# Interface mutations in a minibinder against a Piscirickettsia salmonis STAS domain protein

A tryptophan on a helix is the most distinctive residue of the site considered here on the STAS domain protein of Piscirickettsia salmonis. The site is largely helical and also includes amide, aliphatic and basic side chains, along with a phenylalanine in a loop.

Target sequence: MVMQQQCFDQAEHQAELAKSESTTGFALKGEISFKTVNGLWQQSLVLFADMSGEAGDDLQVDLAQVTLLDSAGLGLLVAWKKWAQARQLVVCYRAAPTSVKTLAVVNRVSLILAL

Starting binder, 74 residues: SLQTILNNFQRAHRRFKVLLKEALAREAAILAAGSTPESDRALKYTRNTMELDELYIEGIGEIIEELKAAIAAQ

All structures and binding effects described here are computational estimates that await experimental confirmation. Each design is made from, and compared with, the best design so far, called the template. Mutations are always in the binder.

## The second helix around target Trp41

With glutamate 51 to leucine and leucine 52 to proline, predicted binding comes out far weaker than for the template. Both original residues lie against target Trp41, while Glu51 also forms a salt bridge with target Arg87. The mutant cannot be placed reliably. Proline probably disrupts the helix, but its effect is not separated from the lost charge.

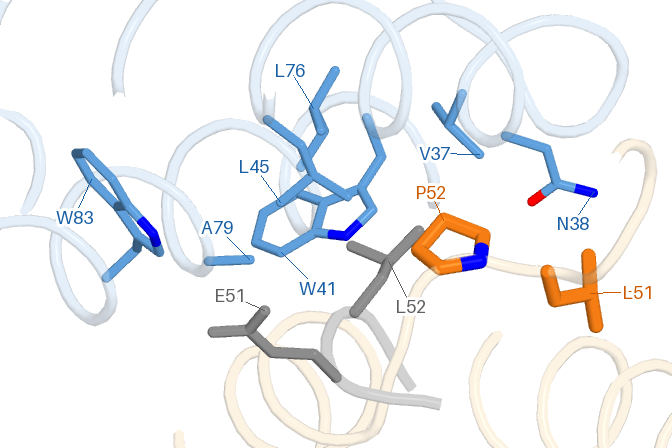
Leucine 52 to proline and glutamate 51 to leucine near target Asn38 and Trp41, with old side chains gray, new ones orange and target residues blue. The close-ups each come from a single predicted structure, whose polar contacts are dashed; some don't hold up in repeat predictions, and the text doesn't count them.

Following leucine 52 to phenylalanine and leucine 55 to serine, modelled affinity is roughly maintained. Phe52 keeps target Trp41 and reaches Val37, Leu76 and Ala79, whereas Ser55 gives up target Trp41 and Trp83, retaining only Ala79. The larger ring may compensate for the smaller serine. The template is unchanged.

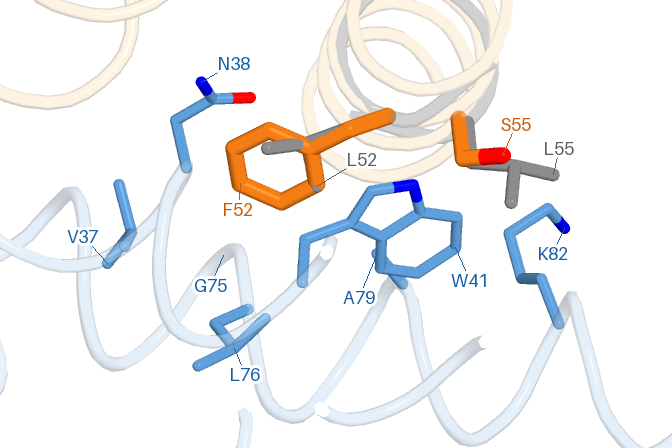
Leucine 52 to phenylalanine and leucine 55 to serine, with target Val37, Trp41, Leu76 and Ala79.

The computed binding outcome for alanine 42 to glutamate with leucine 52 to valine is a large loss against the template. Ala42 has no persistent target contact, while Leu52 rests on target Asn38 and Trp41. No dependable complex emerges. The shorter, beta-branched valine may fill this space poorly, although the new charge could contribute.

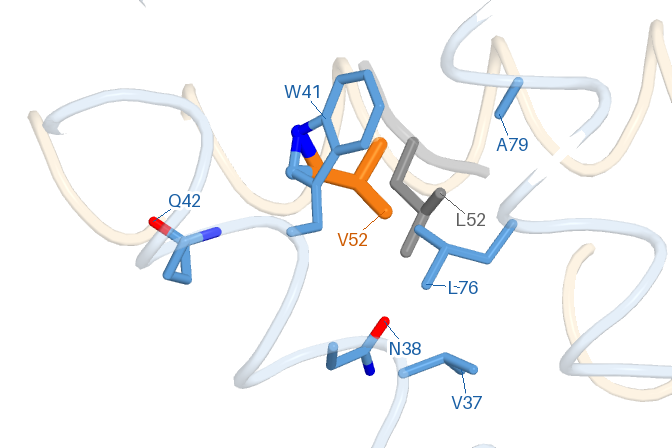
Leucine 52 to valine, with target Val37, Asn38 and Trp41.

## The polar flanks and the target Phe34 loop

Were the binder to take on arginine 15 to tyrosine and asparagine 48 to valine, the expected result would be a large loss of binding. In the template, Arg15 meets target Phe34, and Asn48 hydrogen bonds to target Gln42 and, through a backbone contact, Trp41. Valine has no amide to offer, which may explain the mutant's uncertain placement, but neither mutation is isolated.

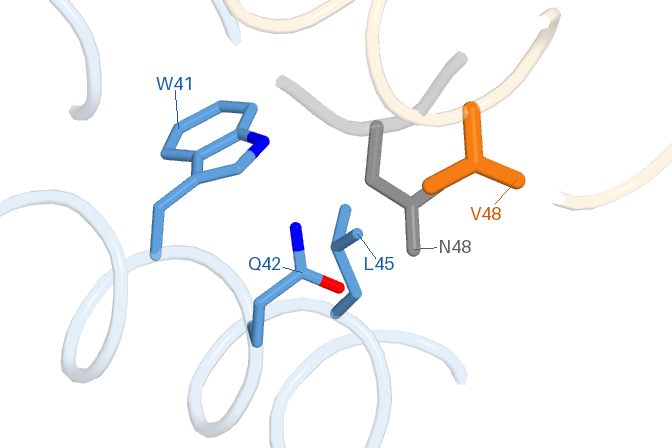
Asparagine 48 to valine, with target Trp41, Gln42 and Leu45.

With glutamate 51 to asparagine and glutamate 62 to tryptophan, modelled binding comes out far weaker than for the template. Asn51 stays against target Trp41 and Trp62 reaches target Ile112, but the salt bridges to target Arg87 and Lys82 disappear. Binder Leu55 also leaves target Trp83. The added packing seems a poor substitute for charge pairing at this basic edge.

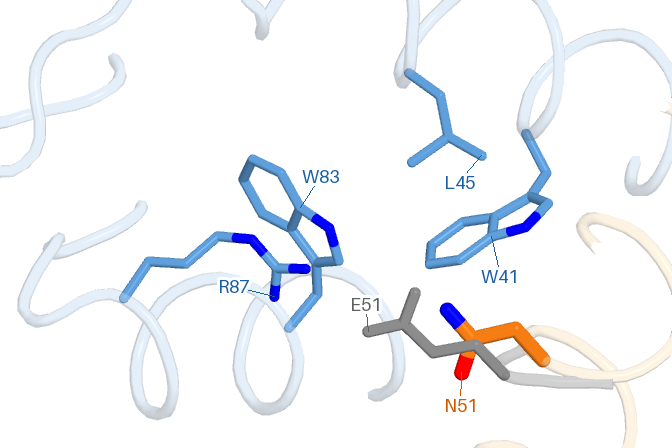
Glutamate 51 to asparagine, with target Trp41, Trp83 and Arg87.

Predicted affinity following phenylalanine 9 to serine and tyrosine 45 to alanine decreases sharply relative to the template. Phe9 originally covers target Asn107, while Tyr45 hydrogen bonds to target Asn38 and lies along Gln42. The mutant has no well-defined binding mode, plausibly because aromatic surface is removed from separate parts of the interface at once.

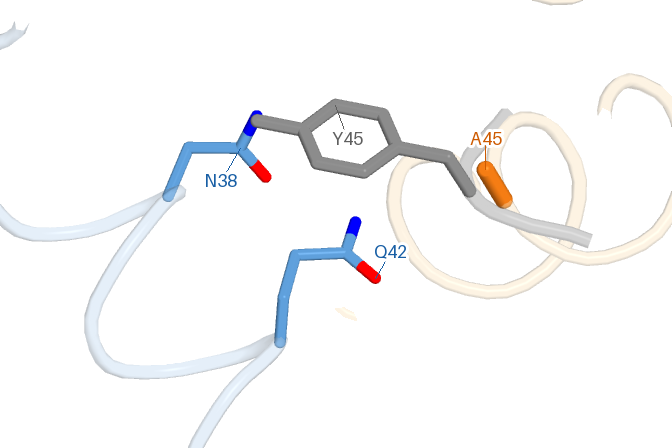
Tyrosine 45 to alanine, with target Asn38 and Gln42.

For phenylalanine 16 to leucine alone, the predicted binding outcome is a loss against the template. Phe16 sits against target Phe34, and leucine does not sustain that contact. New contacts elsewhere, with target Leu76 and Lys82, do not make up the difference, suggesting that the ring's reach and flat face matter here.

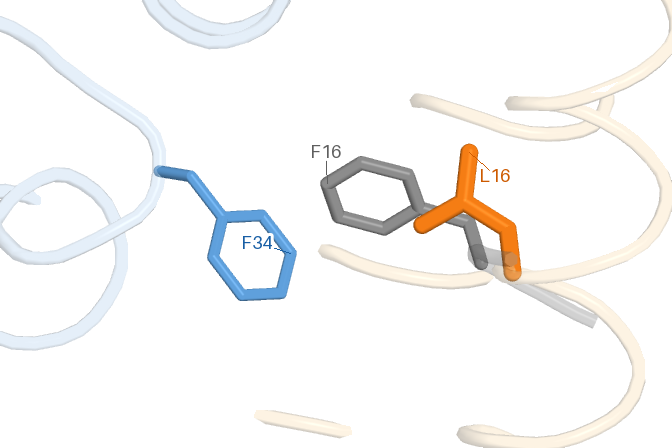
Phenylalanine 16 to leucine, with target Phe34.

Were the template to acquire arginine 15 to tyrosine and threonine 49 to lysine, the computed result would be a loss of binding. Tyr15 preserves the contact with target Phe34. Lys49 still touches target Asn38 but lacks threonine's hydrogen bonds to Asn38 and Gln42. These bonds are the likelier cause, since a short hydroxyl side chain suits nearby amides, though Tyr15 is not excluded.

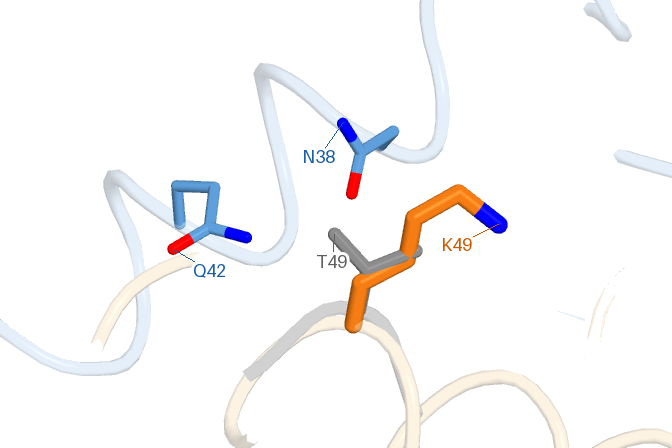
Threonine 49 to lysine, with target Asn38 and Gln42.

## The amino terminus and the target's amide side chains

With leucine 2 to alanine and isoleucine 5 to proline, predicted binding comes out stronger than for the template. Local contacts do not explain this: position 2 still grazes target Arg108, and Pro5 meets target Val106 and Asn107 as isoleucine does. Binder Tyr56 gains contacts with target Leu76, and binder Leu67 with target Arg108, but such gains also occur in less favored designs. Proline is generally easier to accommodate near the start of a helix. Both mutations are carried forward.

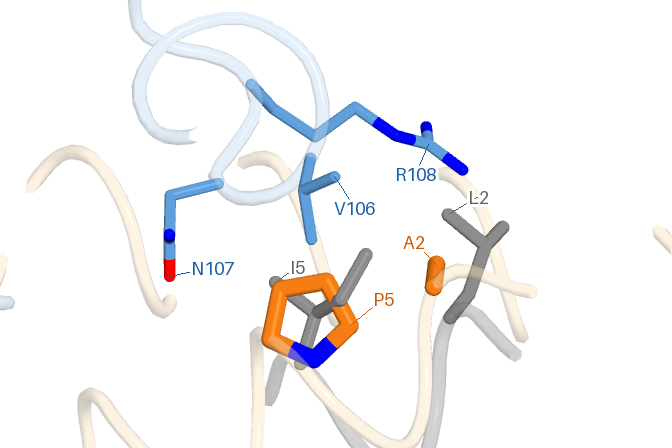
Isoleucine 5 to proline and leucine 2 to alanine, with target Val106, Asn107 and Arg108.

Following serine 1 to leucine and tyrosine 45 to leucine, computed affinity decreases greatly from that of the new template. Position 1 loses only a marginal contact with target Arg108. Leu45 retains the backbone hydrogen bond to target Gln42, but neither the packing there nor the bond to Asn38. As with alanine, the missing phenol is the probable cost.

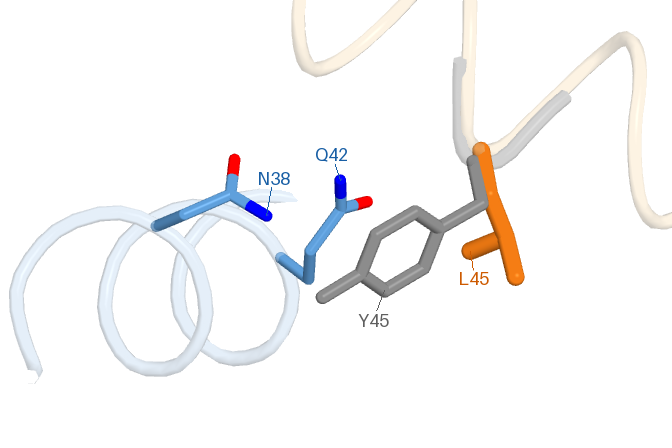
Tyrosine 45 to leucine, with target Asn38 and Gln42.

The modelled binding outcome for asparagine 8 to threonine with methionine 50 to isoleucine is a gain over the template. Thr8 brushes target Ser71 as well as Asn107, position 50 has no lasting target contact in either form, and binder Leu19 leaves target Phe34. These contacts offer no clear explanation. This design becomes the template.

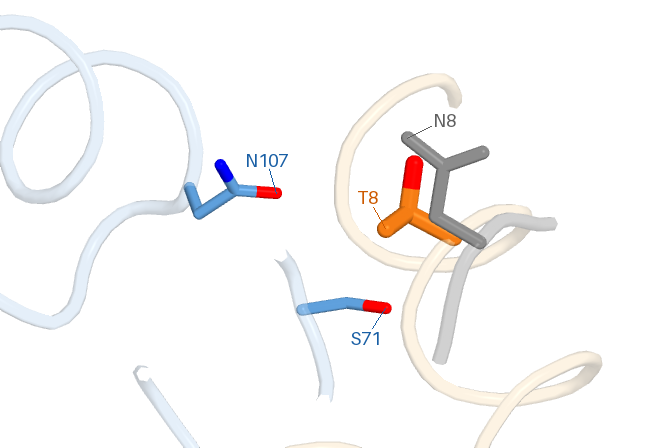
Asparagine 8 to threonine, with target Ser71 and Asn107.

Were the binder to take on asparagine 48 to leucine, the predicted result would be a large loss of binding. Leucine is similar in size but cannot reproduce the amide's hydrogen bond to target Gln42, and no trustworthy complex is obtained. This single mutation isolates position 48 and, in agreement with the valine design, suggests a need for a polar group.

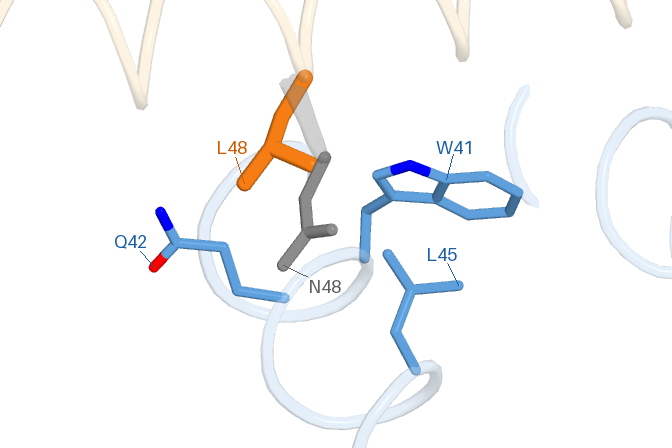
Asparagine 48 to leucine, with target Trp41, Gln42 and Leu45.

## The surface around target Asn107 and Val109

With glutamate 51 to isoleucine and isoleucine 63 to arginine, computed binding comes out far weaker than for the template. Position 51 loses target Trp41 and Arg87. Arg63 abandons the hydrophobic contacts with target Val109 and Ile112 and only skims Ser71, while binder Asn48 loses its packing against target Gln42. Both mutations appear to mismatch their surroundings, one removing a paired charge and the other placing a charge at a nonpolar patch.

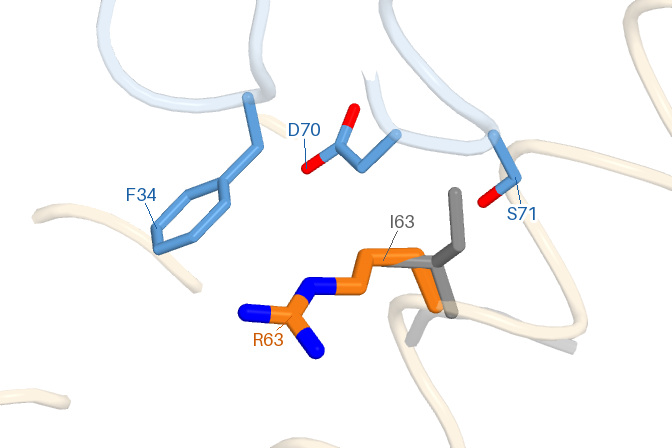
Isoleucine 63 to arginine, with the old binder superposed on the new pose, near target Phe34, Asp70 and Ser71.

Expected affinity following isoleucine 63 to valine and leucine 67 to glutamine stays near that of the template. Val63 keeps target Val109 but not Ile112, and Gln67 exchanges packing on target Arg108 for a hydrogen bond to the Asn107 backbone. A smaller hydrophobe and a polar neighbor thus seem tolerated together. Neither is carried forward.

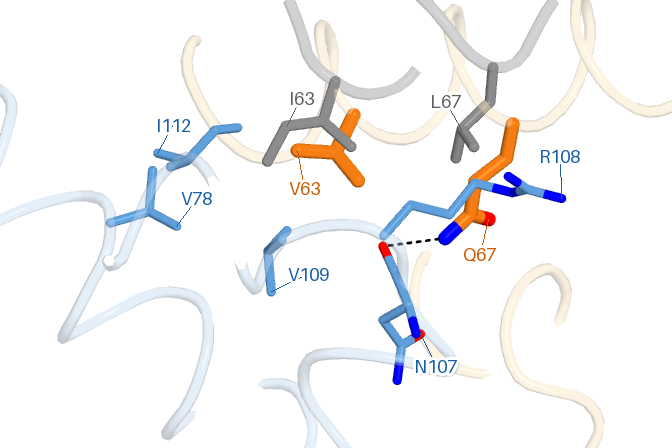
Isoleucine 63 to valine and leucine 67 to glutamine, with target Asn107, Arg108, Val109 and Ile112.

The predicted binding outcome for proline 5 to serine is essentially neutral. Serine replaces proline's packing against target Asn107 with a hydrogen bond to it, and binder Leu19 regains target Phe34. The position apparently accepts either kind of contact, and the template keeps proline.

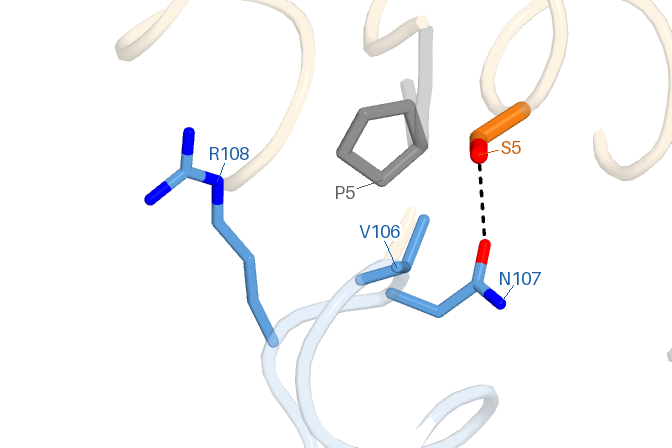
Proline 5 to serine, with target Val106, Asn107 and Arg108.

## The helical backbone around target Gly75

Were the template to acquire tyrosine 56 to glutamine, the modelled result would be an improvement in binding. Tyr56 lies over target Ala72 and Gly75 and hydrogen bonds to the Ser71 backbone. Gln56 remains against target Gly75 but bonds to the backbone of Ala72 and Leu76, while binder Leu52 gains target Val37. Small target residues leave the main chain accessible, which probably suits a flexible amide able to both donate and accept. The mutation is carried forward.

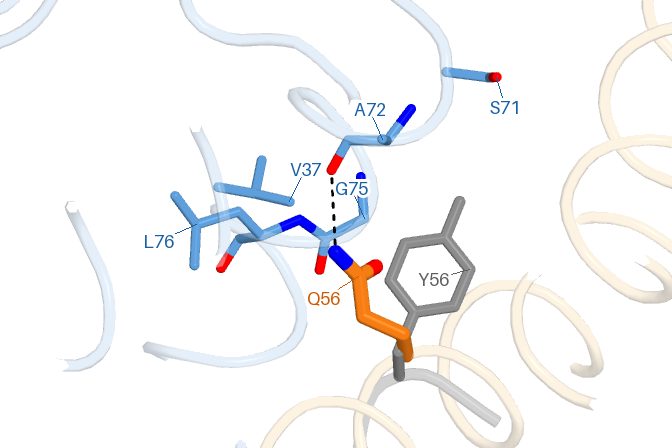
Tyrosine 56 to glutamine, with target Ser71, Ala72, Gly75 and Leu76.

With alanine 12 to aspartate and glutamine 56 to methionine, predicted binding comes out about equal to that of the template. Met56 rests on target Ala72 and Gly75 without the backbone hydrogen bonds, while Asp12 trades contact with target Phe34 for a hydrogen bond to Ser71. The effects may offset each other, and neither mutation is retained.

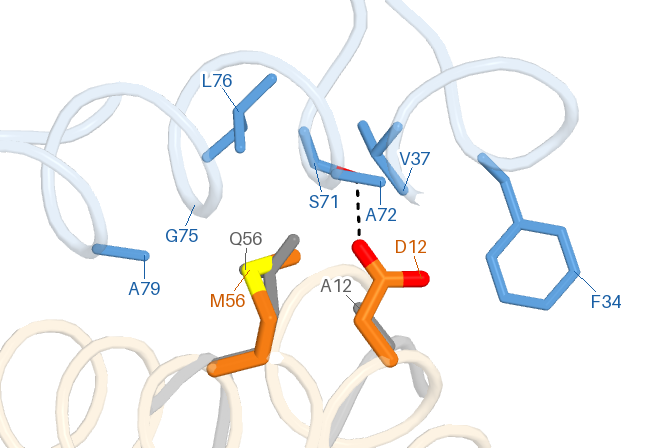
Glutamine 56 to methionine and alanine 12 to aspartate, with target Phe34, Ser71, Ala72 and Gly75.

## The whole interface

The best design combines leucine 2 to alanine, isoleucine 5 to proline, asparagine 8 to threonine, methionine 50 to isoleucine and tyrosine 56 to glutamine. It is predicted to bind far better than the starting binder, with a confidently modelled interface.

Final binder sequence: SAQTPLNTFQRAHRRFKVLLKEALAREAAILAAGSTPESDRALKYTRNTIELDELQIEGIGEIIEELKAAIAAQ

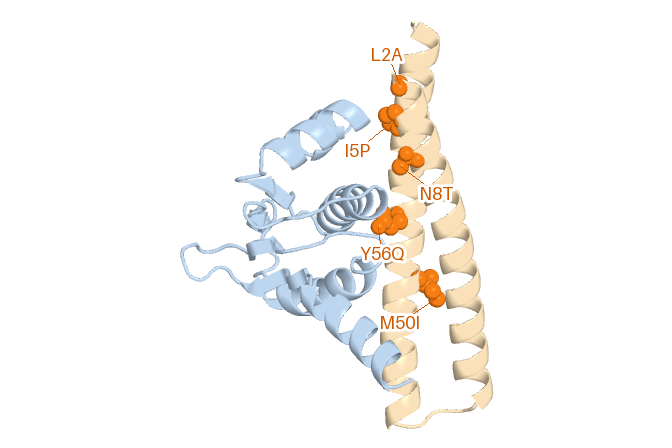
The whole final complex, with the target pale blue, the binder pale orange and side chains that differ from the start as orange spheres.

The predictions favor a second helix with substantial hydrophobic side chains against target Trp41, supplied by binder Leu52 and Leu55. Beside them, binder Tyr45, Asn48 and Thr49 provide hydrogen bonds to the target's Asn38 and Gln42 patch, and glutamine is preferred to tyrosine at position 56. Binder Glu51, Glu58 and Glu62 complement target Arg87 and Lys82, while an aliphatic residue at position 63 covers target Val109. On the first helix, aromatic residues at positions 16 and 9 meet target Phe34 and Asn107, respectively.

The predictions disfavor aliphatic replacements at binder positions 45 and 48, leucine at 16, lysine at 49, proline or valine at 52, arginine at 63 and removal of the salt bridges. The preferences at 16, 48 and 56 rest on single mutations, while the rest are inferred from paired mutations and modelled contacts.